Interviewer: The target is a response regulator from Mailhella, possibly a single domain of it.

Target sequence: MEALVITPRPDFWDALRPAFAAHEASLRCVPTLEEGYALLRTSRFDLALLDLDVDTDALRKAAIGVLSINAMVNMASVCGMGEEKFHSAMEGLGLIMDLPRTPDEADIGRLLEALRVIMG

Starting minibinder sequence: FPNVAALGVEVKKFEELIRIVNELLSKSDDKKMIKRVRKLLEEAIEETDKTDFTGLIGMIYQSLKMVLKKREPKLFRKFKKSVKEIIAMVNS

Backbone model:
């Protein structure tokens, strides 16, 4: 299982690699949405993680951009919005969940377990 | 469908996708989802840009998956196959 992480803070996600490995997953970080799009065109990922420091409208546009390259890819966000706001703002895009802004090992486990259920 | 030539999609395959989408919608009472998918489909029928078309199909796919995959698994598998065929033609 491999995740693409689009993030301005790769060192943060590097520290979480053991948590991903504990769930038999790896990750690849890129610093910009454009670089994420380029990788999505040339490589397979089971998950696109949108760790973007943007408002909800920009986050929606980013998710639509991902779907424009791969209509069926699984996605999650990392914004820490409440469940009502997440559902309202991201409706219809199929995001698995929205993680806290500083997700911990338990949050990563919860995400990857949910992904395996969706993929099974 | 004037857009199929620009997209490289067979007319009969696009007609099949549209029929499956409408059948899935007939199985739902989620009015917000039905309205959203119909609007997206109207846009997709007129879209000639391959990237924008793929995004519209993606939004339709994700909307129906969230509501109908578990409730109509057999019909949804047929839909998923049709989506894969259409996207493969666009990328060919």
């Amino acid at each position: 299982m491999e995740a693409l992480v689009i993030t301005p803070r790769p060192d943060f996600w590097d520290a979480l690699r053991p948590a991903f490995a504990a769930h038999e997953a790896s990750l690849r970080c890129v610093p910009t949405l454009e670089e994420g799009y380029a990788l999505l065109r040339t490589s397979r990922f089971d998950l696109a993680l949108l760790d973007l420091d943007v408002d909800t409208d920009a986050l929606r546009k980013a998710a639509i951009g991902v779907l424009s390259i791969n209509a069926m890819v699984n996605m999650a966000s990392v914004c820490g919005m409440g469940e009502e706001k997440f559902h309202s703002a991201m409706e219809g895009l199929g995001l698995i969940m929205d993680l806290p802004r500083t997700p911990d090992e338990a949050d990563i486990g919860r995400l990857l377990e949910a992904l395996r259920v969706i993929m099974g | 469908f004037p857009n199929v030539a620009a997209l490289g999609v067979e007319v009969k395959k696009f007609e099949e996708l549209i029929r499956i989408v409408n059948e899935l919608l007939s199985k739902s009472d989620d009015k917000k989802m039905i309205k959203r998918v119909r609007k997206l489909l109207e846009e997709a029928i007129e879209e000639t840009d391959k990237t924008d078309f793929t995004g519209l199909i993606g939004m339709i796919y994700q909307s129906l998956k969230m509501v109908l995959k578990k409730r109509e698994p057999k019909l949804f598998r047929k839909f998923k196959k049709s989506v894969k065929e259409i996207i493969a033609m666009v990328n060919s």

Designer: Every structure and binding effect discussed here is inferred by computation, and none is measured.

Interviewer: Would the binder swap T51->E likely compromise its hold on the target?

Designer: Unlikely; the hold is predicted to tighten. T51, on the binder's fourth helix, only grazes target S68. The longer, negatively charged glutamate forms a salt bridge with target R41, and its backbone hydrogen-bonds to S68. The new charge pair plausibly explains the gain, and this variant becomes the current lead.

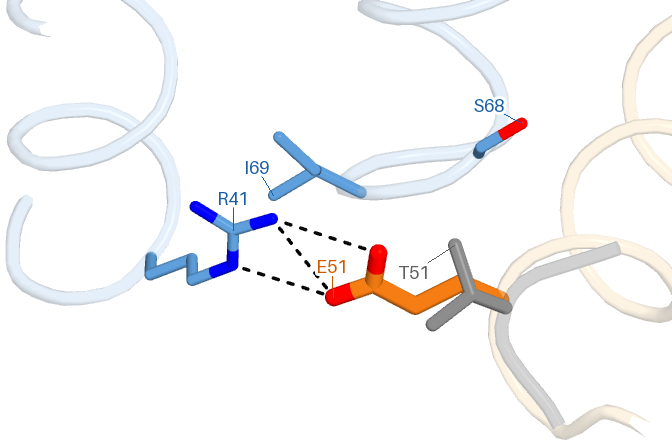
T51->E, with the old side chain in gray, the new one in orange, and target R41, S68 and I69 in blue. Dashes in these pictures mark polar contacts in a single prediction; a bond that most other predictions lack is treated as absent in the text.

Interviewer: True or false: Y61->M would boost the binder's predicted affinity.

Designer: False; predicted affinity falls steeply. Y61, also on helix 4, rests against target M72, whereas the variant cannot be placed on the target with confidence. Aromatic rings pair well with methionine, so I suspect M72 needs a broad, rigid face that a flexible chain cannot supply. Y61 stays.

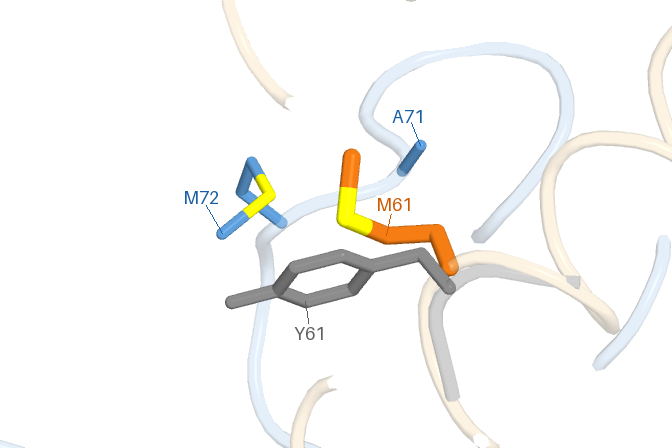
Y61->M beside target A71 and M72.

Interviewer: If the Q62->E variant were made, would it lose grip?

Designer: Yes, its modelled grip loosens drastically. Q62, on helix 4, lies against target L67, L93 and G94 and hydrogen-bonds to the backbone of target A71. With glutamate, no reliable bound arrangement emerges. The two side chains have nearly the same shape, so the likely problem is burying a negative charge among leucines. The swap is dropped.

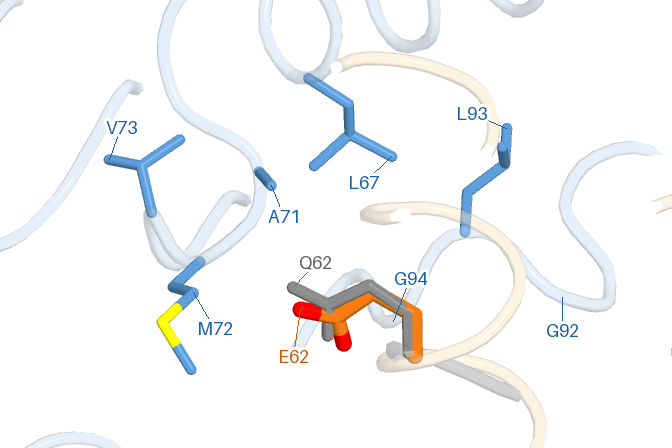
Q62->E laid onto the earlier design's pose, near target L67, A71, L93 and G94.

Interviewer: Does Q62->F lose or gain affinity relative to the current lead?

Designer: It loses a great deal of predicted affinity. The ring still meets target L67, L93 and G94 and adds M72 and V73, but gives up the bond to A71. Binder S63 and K65 also lose their hydrogen bonds to target G92 and N74, and binder M66 leaves G94. The bulky ring may displace its neighbours, and the lead keeps glutamine.

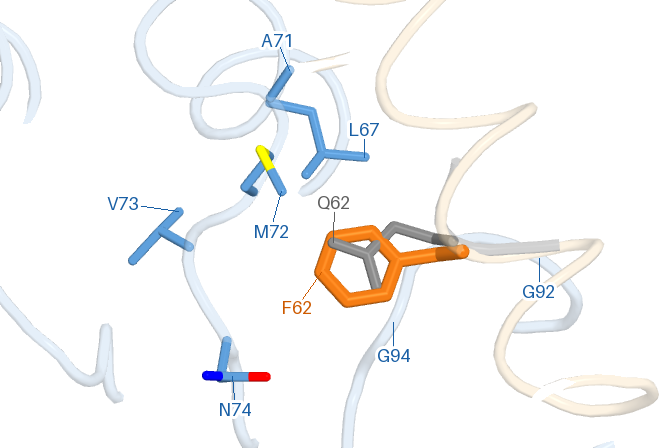
Q62->F among target L67, M72, V73, N74 and G94.

Interviewer: Would Q62->V strengthen the binder's grip?

Designer: No, computed binding stays roughly where it is. Valine keeps the contacts with target L67, L93 and G94 without the bond to A71, so that bond appears dispensable here. Other shifts may offset one another: for example, binder T54 gains a hydrogen bond to the backbone of target S68, while binder S63 loses its own to target G92. The lead is unchanged.

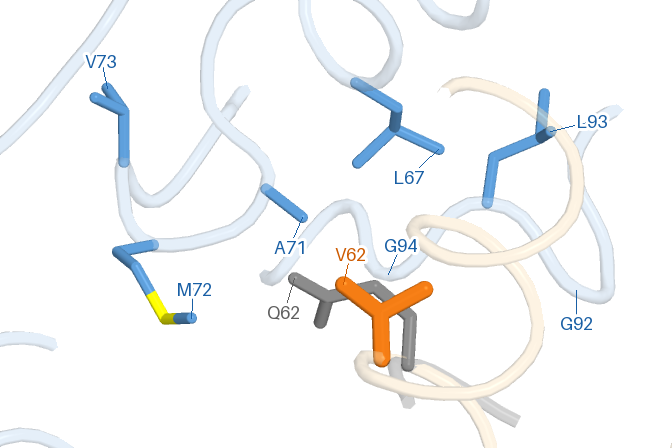
Q62->V facing target L67, A71, L93 and G94.

Interviewer: How should M59->H rank against the current lead?

Designer: Far below it in predicted binding. At this helix 4 position, both side chains touch target I64 and L93. However, binder E51 loses its links to target R41 and S68, while binder E47 pairs with target R60 and binder D52 bonds to S68. My inference is that the rigid ring fits poorly and shifts the binder. Histidine is set aside.

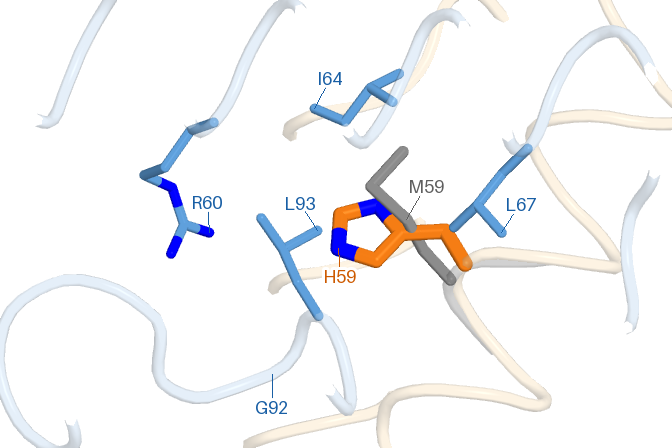
M59->H near target R60, I64 and L93.

Interviewer: Is G58->N likely to compromise the hold?

Designer: Yes, the predictions have it suffering severely. G58, on helix 4, lightly brushes target L67 and A71, and the asparagine variant yields no dependable complex. Glycine has no side chain, which probably lets the helix approach the target closely, so its sparse contacts need not mean spare room. G58 remains.

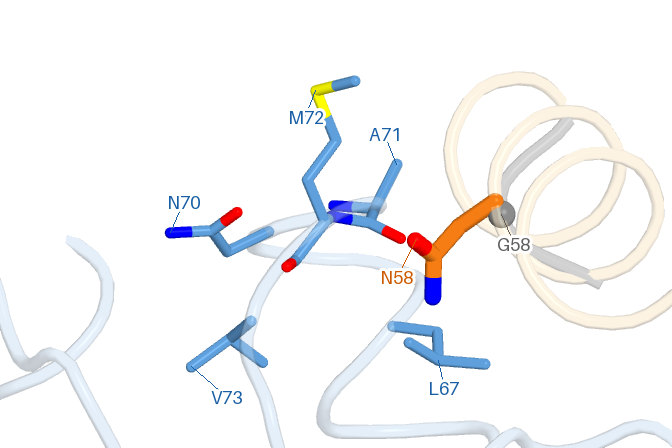
G58->N laid onto the earlier design's pose, beside target L67, N70 and A71.

Interviewer: True or false: R36->F would raise the expected affinity.

Designer: False; expected affinity stays about level. R36, on the binder's third helix, touches target E91 and G92 and forms a salt bridge with E91. Phenylalanine retains only the G92 contact, and binder Q62 slips off target G94. This salt bridge seems to add little, perhaps because water competes for the charges. The lead retains R36.

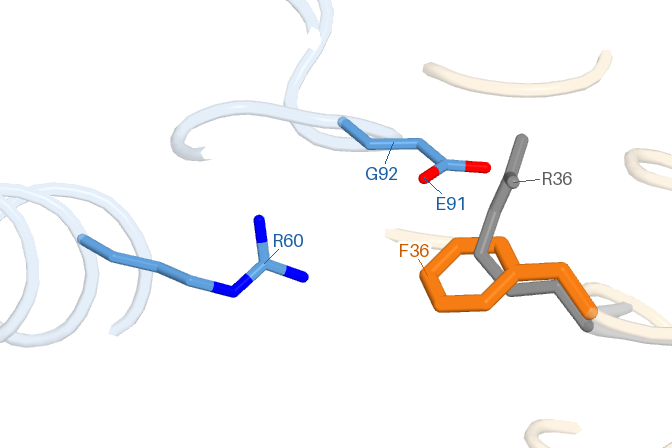
R36->F with target R60, E91 and G92.

Interviewer: Would a variant carrying M66->T lose grip?

Designer: No, its predicted grip is much the same. M66, further along helix 4, leans on target G94, which the shorter threonine hardly reaches. That contact apparently carries little weight. With nothing gained, the swap is not carried forward.

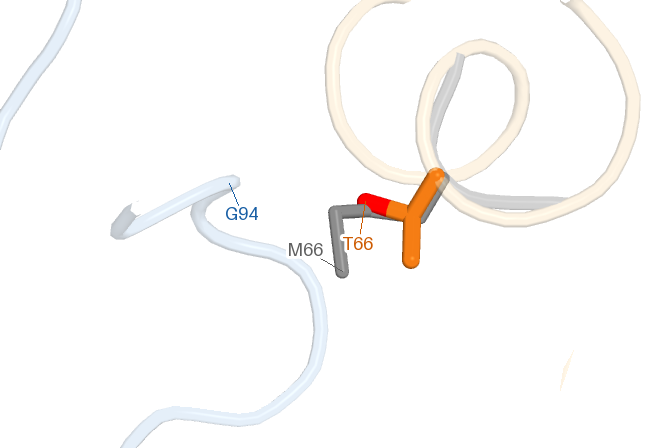
M66->T opposite target G94.

Interviewer: Relative to the current lead, does M59->Q gain or lose affinity?

Designer: It gains predicted affinity. Glutamine lies against target I64 and L93 just as methionine does, so the contacts do not explain the improvement. Unlike histidine, it keeps a flexible, unbranched stem, and its polar tip might suit a partly exposed spot, but that is conjecture. Q59 joins E51 in the current lead.

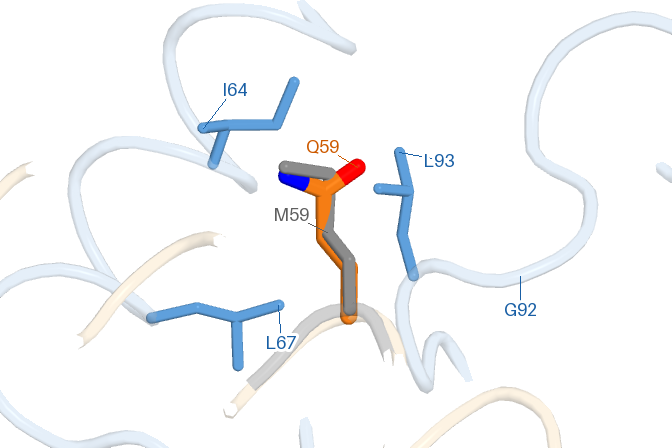
M59->Q against target I64 and L93.

Interviewer: Would Q59->P strengthen the grip?

Designer: No, it weakens the modelled grip. Proline still touches target L93 but trades target I64 for L67. It has a shorter reach and lacks the backbone NH that helps hold a helix together, so either the lost contact or strain in helix 4 could be responsible. Q59 stays.

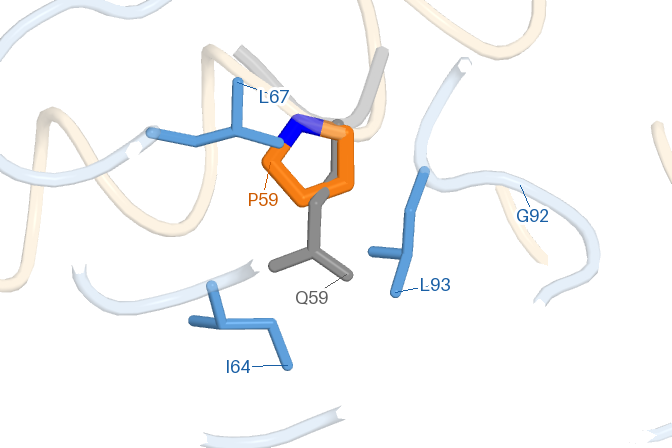
Q59->P near target I64, L67 and L93.

Interviewer: Where does T54->L rank against the current lead?

Designer: About level with it in computed binding. Threonine and leucine both sit against target S68 from the early part of helix 4. Binder E51 loses its backbone hydrogen bond to S68, and binder I87 parts from target A71, at little apparent net cost. The larger, greasier side chain offers no advantage, so T54 remains.

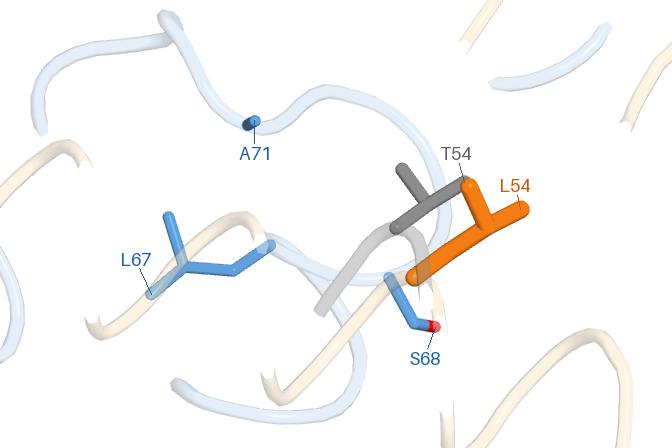
T54->L beside target L67, S68 and A71.

Interviewer: Would Q62->N likely compromise the binder's hold?

Designer: Yes, the predicted hold is far weaker. In the current lead, Q62 touches target L67, L93 and G94 and hydrogen-bonds to the backbones of target A71 and V73. Asparagine, one carbon shorter, loses those bonds and L67, although binder T54 picks up A71. Since valine is tolerated, shortness alone is an unlikely cause. Asparagine may instead leave a polar group without partners beside a greasy surface. The lead keeps Q62.

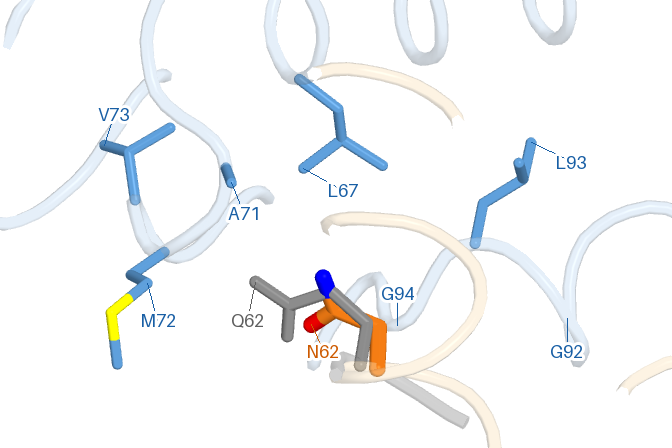
Q62->N among target L67, A71, V73, L93 and G94.

Interviewer: True or false: I87->Y would boost the modelled affinity.

Designer: True, modelled affinity goes up. I87, on the binder's fifth helix, contacts only target A71. Tyrosine spreads over target I69, N70 and A71 and hydrogen-bonds to the backbone of target L67. Binder T54 gains a bond to the backbone of target S68 and binder Y61 reaches A71, while binder E51 and K69 lose bonds to target S68 and I118. A broad ring with a polar tip seems to suit this spot, where a target helix ends in a loop. Y87 enters the current lead.

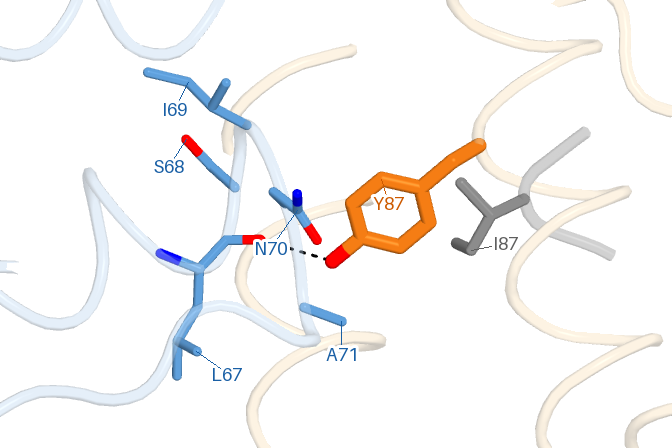
I87->Y along target L67, I69, N70 and A71.

Interviewer: If K80->Q were introduced, would the binder lose grip?

Designer: No, the grip is expected to stay about the same. Both side chains reach from helix 5 to target M72. That suggests the contact relies on the carbon stem they share, with little need for lysine's charge. K80 stays in the lead.

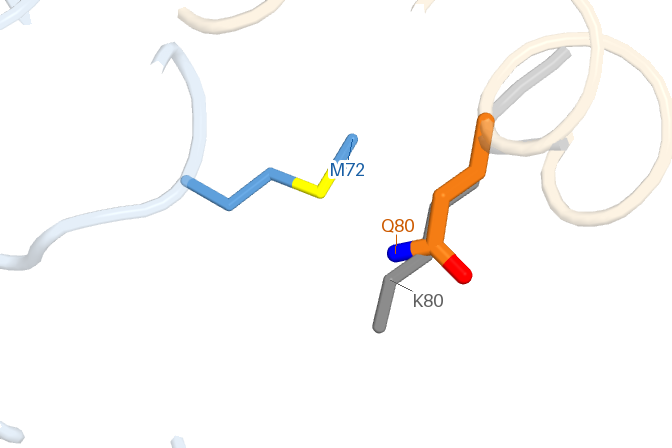
K80->Q next to target M72.

Interviewer: Does Q62->W lose or gain affinity compared with the current lead?

Designer: It loses predicted affinity. Tryptophan preserves the contacts with target L67, L93 and G94 and the bond to the A71 backbone, and it adds target N74 and G92. Binder E51 even regains its backbone bond to target S68. These contacts do not account for the loss, though crowding by the large ring is possible. The swap is left out.

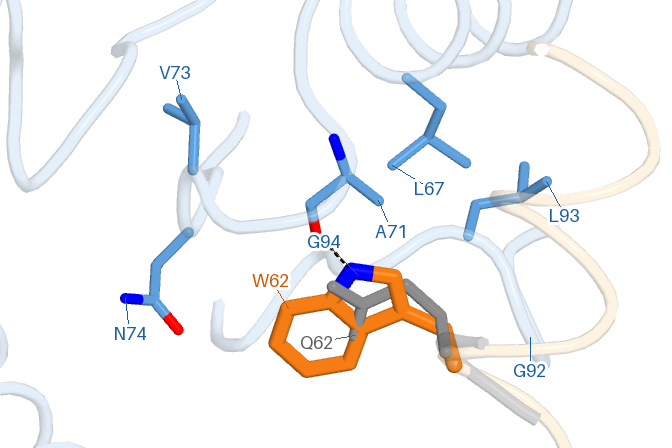
Q62->W among target L67, A71, N74, G92, L93 and G94.

Interviewer: Would G58->R strengthen how the binder grips the target?

Designer: No, the computed grip weakens greatly. Where glycine skims target L67 and A71, arginine leaves the binder without a credible docked position. Asparagine has the same effect despite its different size and charge, which points to a lack of space. G58 is retained.

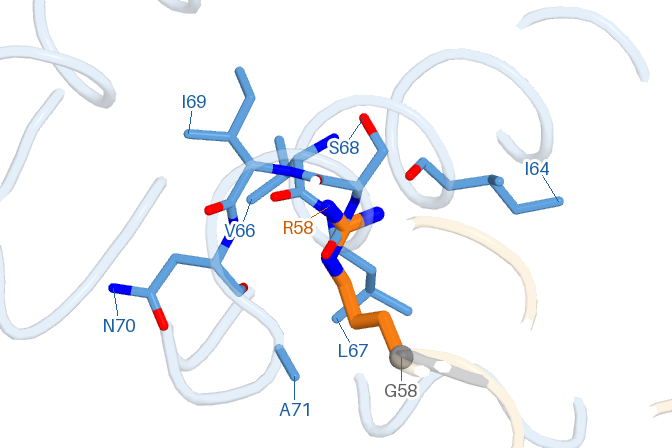
G58->R laid onto the earlier design's pose, near target I64, L67, S68 and A71.

Interviewer: How should Y87->L rank against the current lead?

Designer: Below it in predicted binding. Leucine scarcely reaches target A71, and loses target I69, N70 and the bond to the L67 backbone. The neighbouring changes that come with tyrosine, at binder E51, T54, Y61 and K69, all reverse. With both leucine and isoleucine trailing, tyrosine's reach or its hydroxyl probably matters, though these variants do not separate the two. Y87 stays.

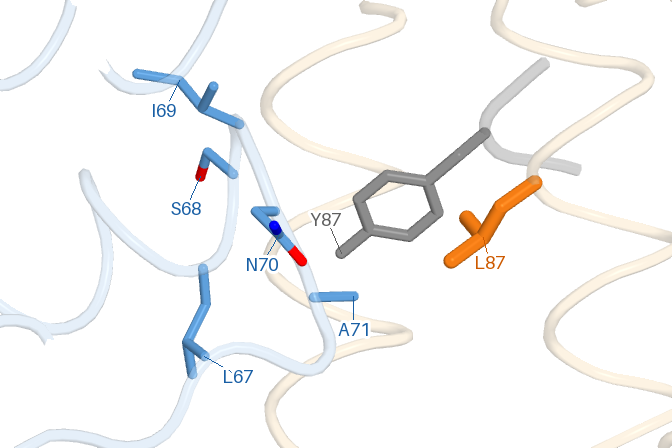
Y87->L alongside target L67, I69, N70 and A71.

Interviewer: Which design comes out best overall?

Designer: The one carrying T51->E, M59->Q and I87->Y. Its predicted binding is far better than the starting design's, and its interface is modelled with confidence.

Final sequence: FPNVAALGVEVKKFEELIRIVNELLSKSDDKKMIKRVRKLLEEAIEETDKEDFTGLIGQIYQSLKMVLKKREPKLFRKFKKSVKEIYAMVNS

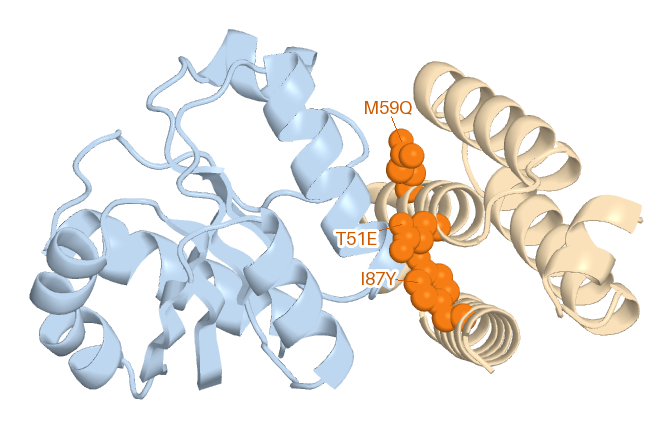
The whole final complex, with the target in pale blue, the binder in pale orange, and the side chains that differ from the start as orange spheres.

Interviewer: What does this target want from a binder?

Designer: The predictions favor a helix 4 that fits closely against target I64, L67, A71 and L93. That means glycine at binder position 58, glutamine at 59, and glutamine at 62, where valine does about as well. They also favor glutamate at 51 to pair with target R41, tyrosine at 61 against target M72, and tyrosine at 87 on helix 5 to cover target I69 through A71 and bond to the L67 backbone.

Binder positions 36, 54, 66 and 80 look more forgiving, though each judgment rests on a single swap. The predictions argue against asparagine or arginine at 58, histidine or proline at 59, methionine at 61, and leucine or isoleucine at 87. At 62 they disfavor a negative charge, a shortened amide and large aromatic rings, even when those rings touch more of the target.